# Mutating a minibinder against a PBP family protein

The starting design is a helical minibinder of 92 residues. It rests its first two helices against a PBP family phospholipid-binding protein from Halanaerobium saccharolyticum.

Target: MCAERADLKIISDFSYDNQVDSRYTAIGENISPPLRIENLDEDADTLAIVLNDADAEIERTTHWLIWNIPAVIDNIQGNIPMNLKKVPELDGAYQGKNDFGDIGYRGPALASSTFEKPHTYRLIVYVLDQAIELEPGAGEKELLEAMKGKIIQKGFLSGNYQP

Starting design: SRRAIILKLLTRAWVTLRKILRRVKDRELREIIKQLIRVVRKLYRGINADNFRELRKAYEAFKGNAGKAEDEEAKKEVIEFYKLAEKLLALQ

Predicted complex (target, then binder):
Amino acid sequence: MCAERADLKIISDFSYDNQVDSRYTAIGENISPPLRIENLDEDADTLAIVLNDADAEIERTTHWLIWNIPAVIDNIQGNIPMNLKKVPELDGAYQGKNDFGDIGYRGPALASSTFEKPHTYRLIVYVLDQAIELEPGAGEKELLEAMKGKIIQKGFLSGNYQP
Amino acid sequence: SRRAIILKLLTRAWVTLRKILRRVKDRELREIIKQLIRVVRKLYRGINADNFRELRKAYEAFKGNAGKAEDEEAKKEVIEFYKLAEKLLALQ
């Protein structure tokens, strides 16, 4: 273990009592949740955020990707505009393509089924020691590859969702 | 609003300082830049006279040592940082 860093603290109303707040679901307001990030390392340069569905039937389903947020911006507003590849409010941070084919946030969404268990959604924050070179509109696999060797902290929040 | 302008300038300053830091090898200048980064974050979280005084002090130390940034891309970022710092201090 080369160095120990403080545990990242993520504060968001994304979930309450282990349930995703209806505002952030696809059938609700379908807006990105706000986040406040604490215990950022001194070497923190940029943030990346991923929302995915860990329980999707085929593979993990990506609902939101955003990266190159300057780490000085540690209080991120909710409702980041959909279809916006470069976010001026976040100093030009890039948004990626979710698994629904759109740029930006798509809230938890499940086809209704009396047999389906709740899905666990994870809102993951990566702290990087540098900005990454990755064109907007990239997917989660490309983002994870671009972040290799650059991540210095990671944390997440979970929430369950069932229609 | 004046607060929104200051926060935007602080974000640009913070980003610019980190770009300089990545390209500077001189240990003394690196420490001065690290201190500037801390002061910029502190001012971002609390816009007040004390934190502006810290910025001014750290900025003067940086100006006295910026010639130690030998990389050509770092020199361009130093020029950009001067513009940002002067704008910030004028808004004090």

On binder helix 1, T11, W14 and V15 gather around the target's P70, a strand residue leading into the A71–I73 loop. Binder R12 and R18 form salt bridges with the target's D91 and D45, while R22 reaches its D129 and Q130. On helix 2, R38 and R45 pair with target E42 and D74, and R41 and Y44 meet the A71–I73 loop.

Every structure and binding outcome here is computed, with no experiment behind it. Each round mutates the parent, the best design so far.

## Round 1: T11Y+W14L

Does the binder bind better with T11Y+W14L?

Prediction: No, far worse. In the parent, both residues pack against the target's P70 and V72; the variant has no reliable placement. Tyrosine may crowd the patch, or leucine may underfill it, but the effects cannot be separated.

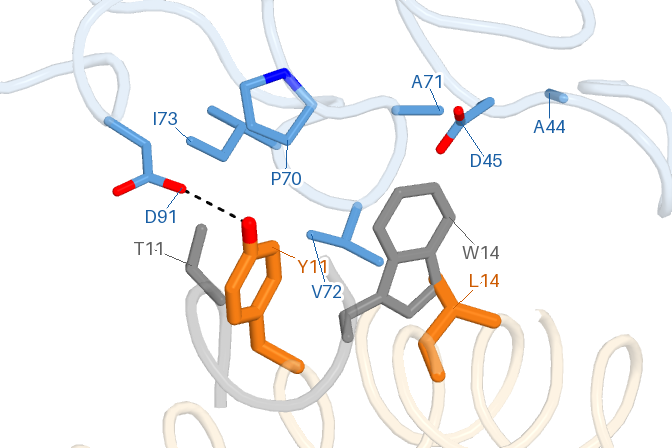
T11Y+W14L near target P70, V72 and D91, with old side chains gray, new ones orange and target residues blue. In every panel, a dashed line is a polar contact in that particular model; the text follows the consensus of the predictions, so the two can differ.

## Round 2: R41F

Before R41F goes on an order sheet, does it hurt binding?

Prediction: Yes, binding suffers. The arginine's hydrogen bond to the target's A71 backbone gives way to packing against V72 and D74. A nonpolar ring seems a poor substitute for a hydrogen-bond donor on this acidic surface.

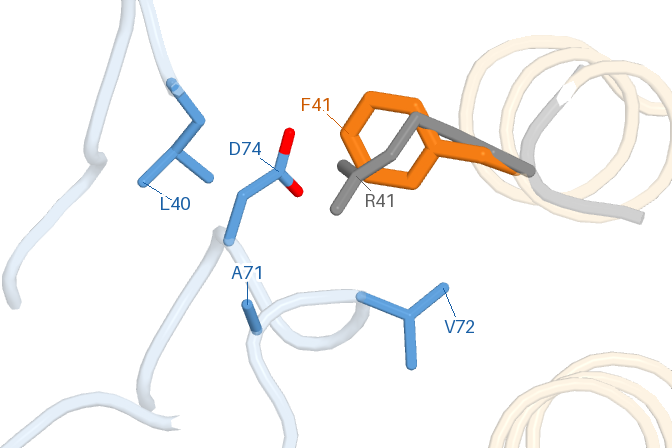
R41F beside target A71, V72 and D74.

## Round 3: R41Y+Y44I

Does R41Y+Y44I disrupt association with the target?

Prediction: Yes, severely. Both new residues touch target V72, but the hydrogen bond to A71 disappears. Binder T11 also leaves V72, and R38 loses its salt bridge to target E42. These lost polar links may matter, though neither mutation can be blamed alone.

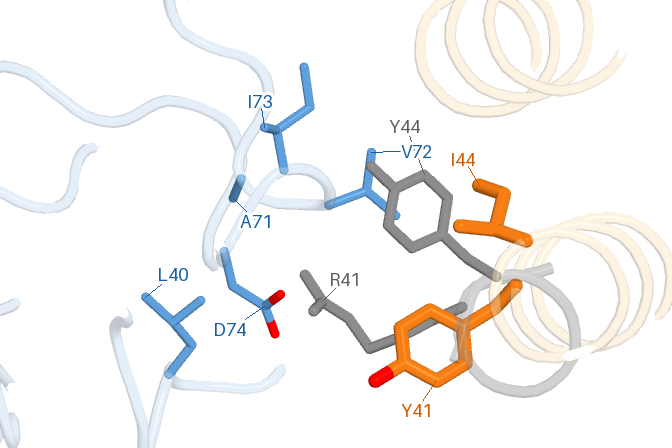
R41Y+Y44I beside target A71, V72 and I73.

## Round 4: R18M+R22Y

Does R18M+R22Y improve binding?

Prediction: No, it is much worse. The complex cannot be modelled with confidence. In the parent, R18 pairs with target D45 and hydrogen-bonds to the D43 backbone, while R22 bonds to the D129 backbone. Neither replacement offers the positive charge that suits these surroundings.

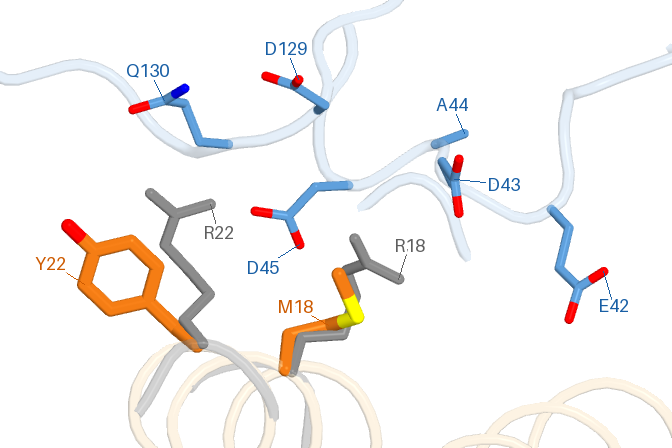
R18M+R22Y overlaid on the parent's pose, near target D43, D45 and D129.

## Round 5: R18V+R22N

Would R18V+R22N hurt binding?

Prediction: Yes, badly. Again no dependable pose emerges. These short, neutral side chains probably cannot span the gap to target D45 and D129, but changing both leaves open which arginine matters.

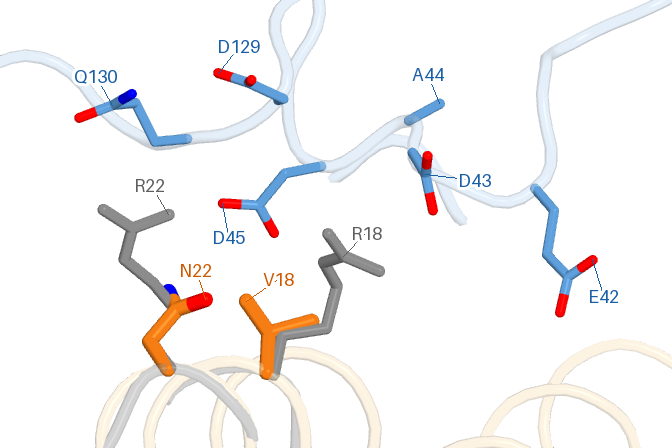
R18V+R22N overlaid on the parent's pose, near target D43, D45 and D129.

## Round 6: V15Y

Does V15Y disrupt association?

Prediction: Yes, greatly. Tyrosine keeps valine's contact with target P70 and adds packing and a backbone hydrogen bond at D45. Binder R18 and R41 gain bonds too. However, binder R12 loses its salt bridge with target D91, and T11 leaves I73. The gains apparently fail to repay those losses.

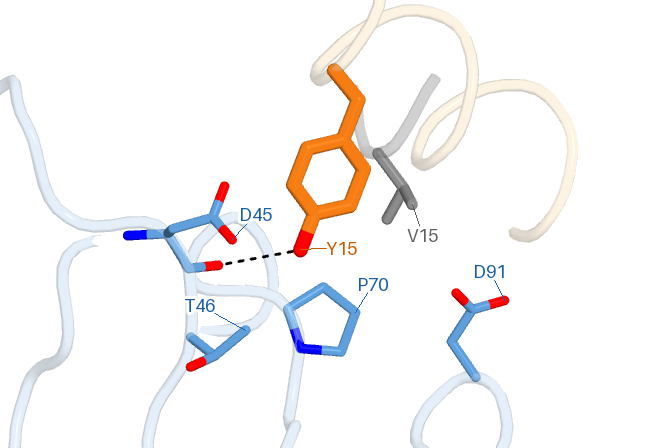
V15Y among target D45, P70 and D91.

## Round 7: V15W

Is binding better with V15W?

Prediction: No, worse. Tryptophan spreads across target D45, T46 and P70, but binder T11 slips off V72 and I73, and R12 stops packing on D91. Both rings tried here seem to unsettle their neighbours. Size cannot be the whole story, since the larger tryptophan does less harm.

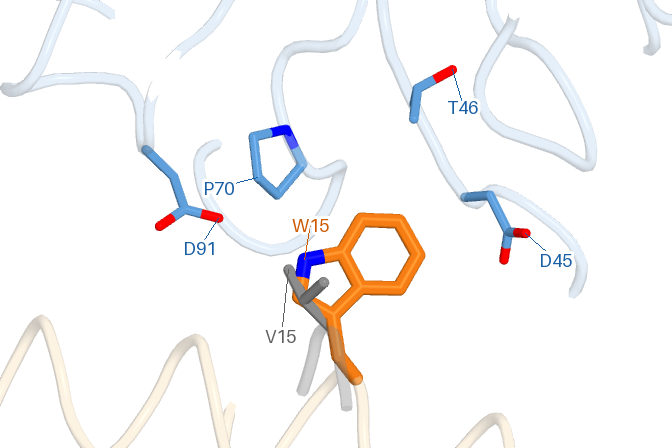
V15W among target D45, T46 and P70.

## Round 8: R22T

If we ordered R22T, would binding suffer?

Prediction: No, it is essentially neutral. Threonine gives up the arginine's contacts with target D129 and Q130 and makes no lasting ones of its own. Those contacts appear dispensable, which points toward binder R18 in rounds 4 and 5.

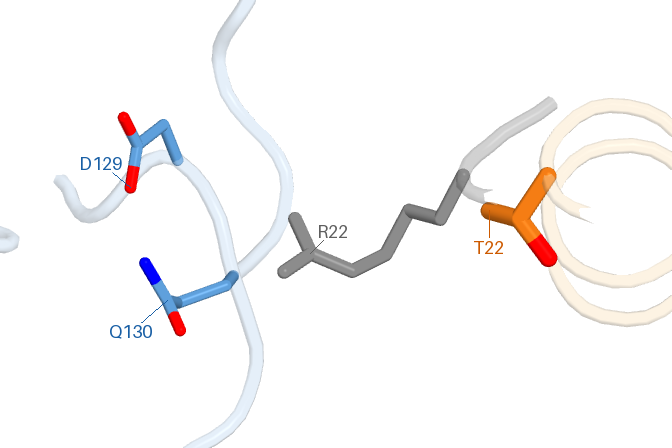
R22T near target D129 and Q130.

## Round 9: W14L+R22K

Does W14L+R22K disrupt association?

Prediction: Yes, severely. Leucine keeps only V72 of the tryptophan's target contacts, and lysine turns from D129 and Q130 to pair with D45. The binder shifts, pulling its T11 away from target P70, V72 and D91. Since position 22 tolerates threonine, the lost ring is the likelier cause, though it is not isolated.

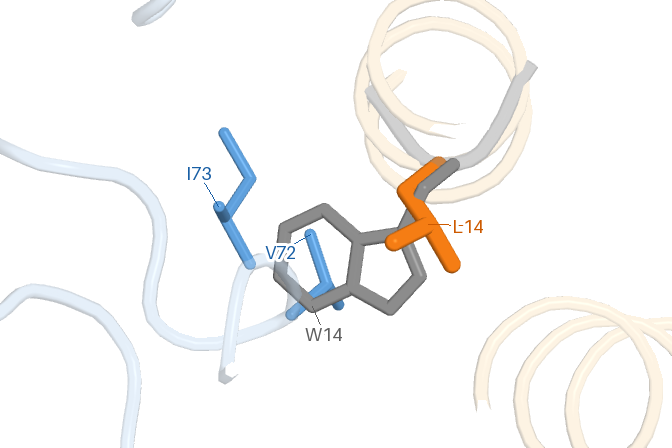
W14L near target V72 and I73, with the old binder overlaid on the new pose.

## Round 10: R18E+R41Q

Does the binder bind better with R18E+R41Q?

Prediction: No, far worse. No trustworthy pose is found. Glutamate puts a negative charge where R18 meets target D43 and D45, which probably repels them. Glutamine removes another positive charge, beside target A71, and its share is unknown.

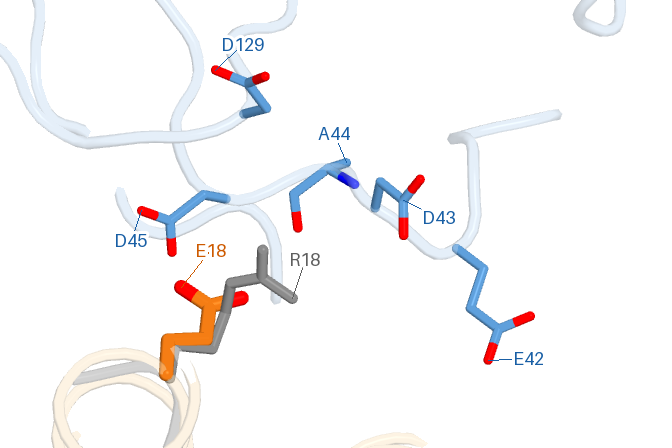
R18E overlaid on the parent's pose, near target E42, D43 and D45.

## Round 11: A49D+L55V

Does A49D+L55V hurt binding?

Prediction: No, it helps, and this design becomes the parent. Both positions lie on binder helix 3 and make no persistent target contact, before or after. Binder R41 gains packing on target V72, but the contacts do not really explain the improvement, or which mutation supplies it.

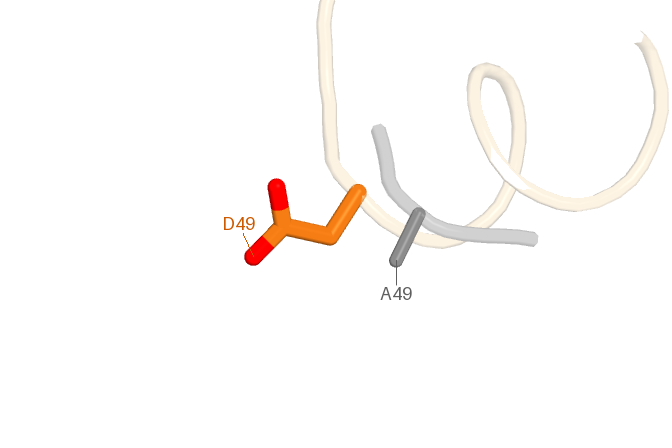
A49D, with no target residue close enough to draw.

## Round 12: R18V

Does R18V disrupt association?

Prediction: Yes, drastically. The binder no longer settles convincingly on the target. Valine can make neither the salt bridge to target D45 nor the hydrogen bond to the D43 backbone. This mutation alone does great damage, supporting R18 as an anchor.

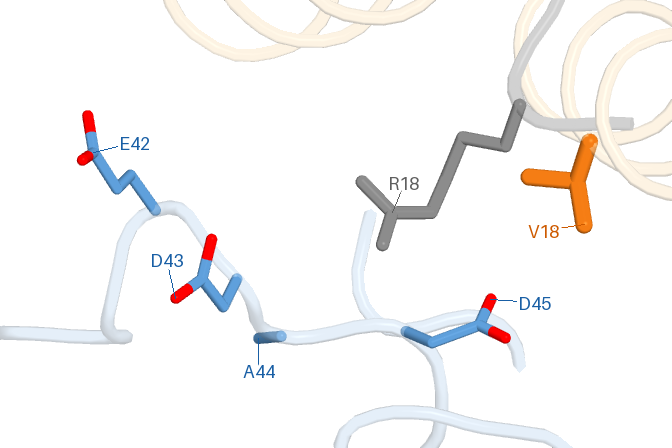
R18V near target D43, A44 and D45.

## Round 13: W14N

Does W14N improve binding?

Prediction: No, it is far worse. The pose becomes uncertain. Small, polar asparagine presumably cannot replace the broad ring lying across target D45, P70, A71 and V72.

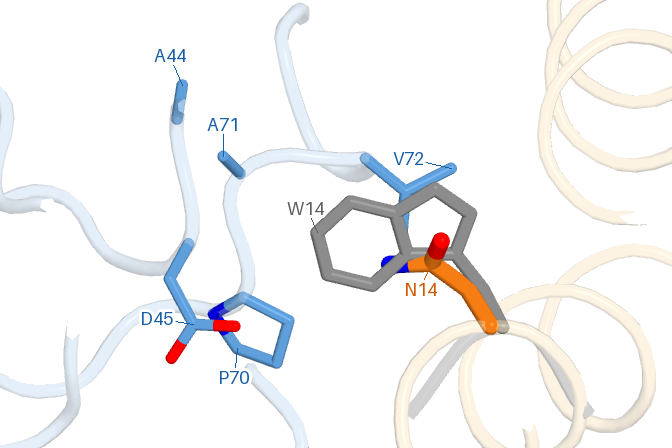
W14N overlaid on the parent's pose, near target D45, P70 and V72.

## Round 14: I79K

Before ordering I79K, should we expect it to hurt binding?

Prediction: No, it is about neutral, and the parent stays. Neither side chain at this helix 4 position steadily touches the target. Positive charge away from the interface brings no evident benefit here.

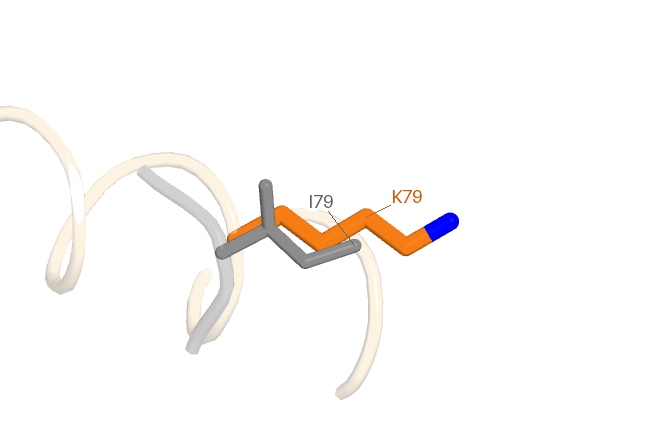
I79K, with no target residue within drawing range.

## Round 15: R12Q+V15M

Does R12Q+V15M disrupt association?

Prediction: Yes, greatly. Glutamine only grazes target D91, where arginine forms a salt bridge. Methionine keeps the P70 contact and extends to D91, while binder R41 loses its packing on target V72. The missing charge pair echoes round 6, but the longer residue at 15 may also contribute.

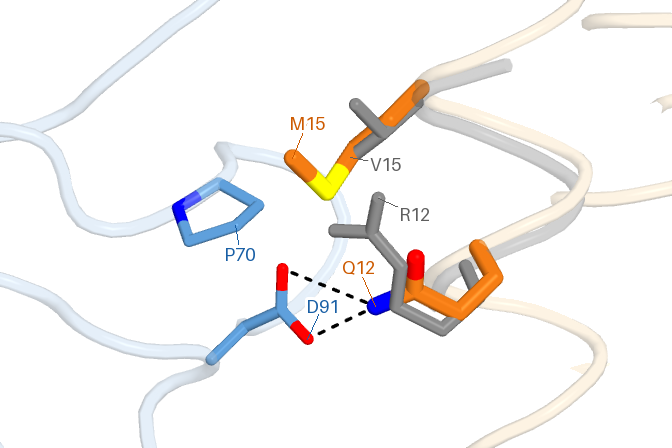
R12Q+V15M beside target P70 and D91.

## Round 16: W14F

Does the binder bind better with W14F?

Prediction: Yes, better, and this design becomes the parent. Phenylalanine covers the same target residues as tryptophan: D45, P70, A71 and V72. Binder R18 and R41 gain hydrogen bonds to the target's D129 and D41 backbones, respectively. R41 gives up packing on V72, and binder R22 drops a salt bridge it makes with D45 in the parent. The smaller ring may fill the patch while letting nearby arginines settle more favorably.

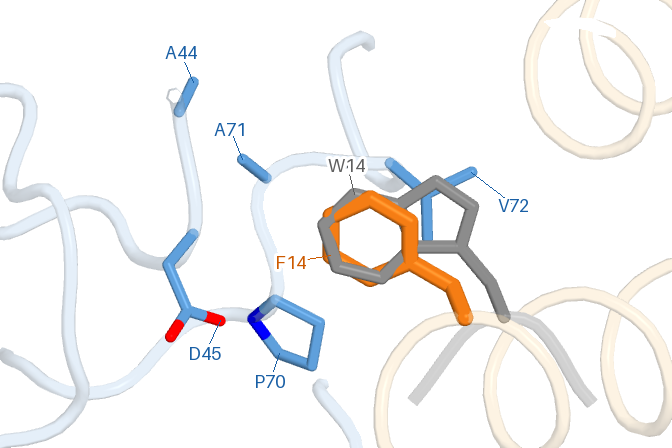
W14F against target D45, P70, A71 and V72.

## Round 17: E31Q

Would E31Q hurt binding?

Prediction: No, it makes little difference, and the parent is kept. Position 31 is on helix 2 but has no steady contact with the target either way, so its charge probably matters little.

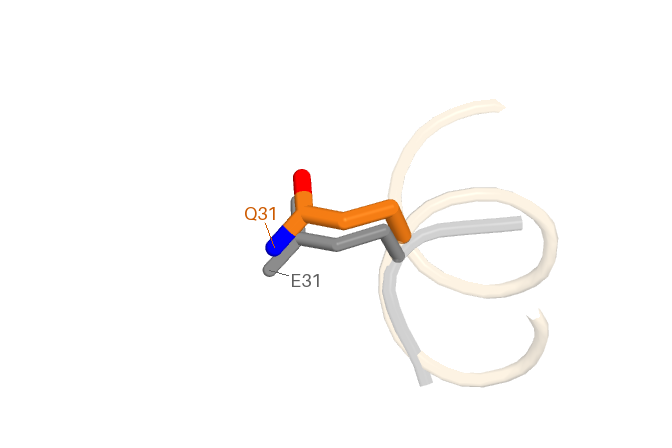
E31Q, with no target residue near enough to show.

## Round 18: V15N+Y44E

Does V15N+Y44E disrupt association?

Prediction: Yes, severely. The variant has no credible pose. In the parent, V15 touches target P70, and Y44 lies on V72 and I73. Polar replacements probably suit these nonpolar partners poorly, and glutamate may also repel target D74. Either mutation could be responsible.

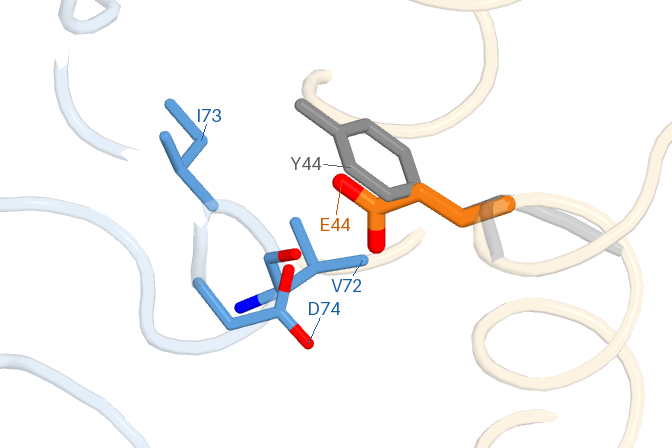
Y44E overlaid on the parent's pose, near target V72, I73 and D74.

## What this target wants

The best design carries W14F+A49D+L55V. It is predicted to bind better than the start, with a confidently modelled interface.

Final design: SRRAIILKLLTRAFVTLRKILRRVKDRELREIIKQLIRVVRKLYRGINDDNFREVRKAYEAFKGNAGKAEDEEAKKEVIEFYKLAEKLLALQ

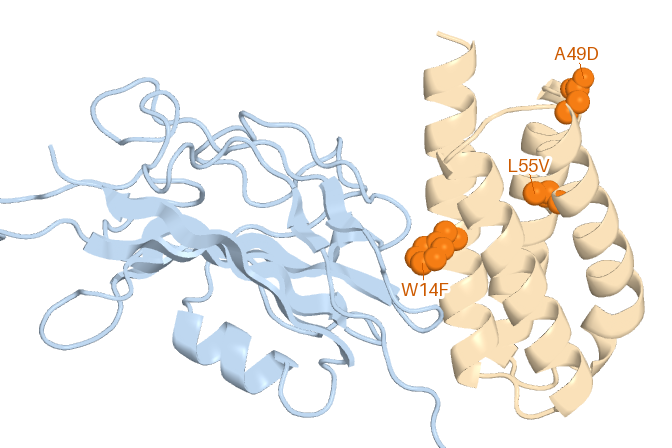
The final complex, with the target pale blue, the binder pale orange and side chains that differ from the start as orange spheres.

The predictions favor a nonpolar core on the target's P70–I73 stretch, ringed by arginines. Binder position 14 does best with an aromatic ring, phenylalanine ahead of tryptophan, and position 15 with compact valine. Binder T11 and Y44 complete this core, though each is changed only alongside another mutation.

Among the binder's arginines, R18 is the clearest anchor, pairing with target D45. R41 appears to suit the nearby loop backbones better than a ring does, and R12 probably helps by pairing with target D91. Binder positions 22, 31 and 79 tolerate the single mutations tried, while the benefit of A49D+L55V remains unexplained.

The predictions argue against removing the charge at 18, losing the ring at 14, or putting rings at 15 or 41. Extra contacts do not ensure better predicted binding when they displace existing ones.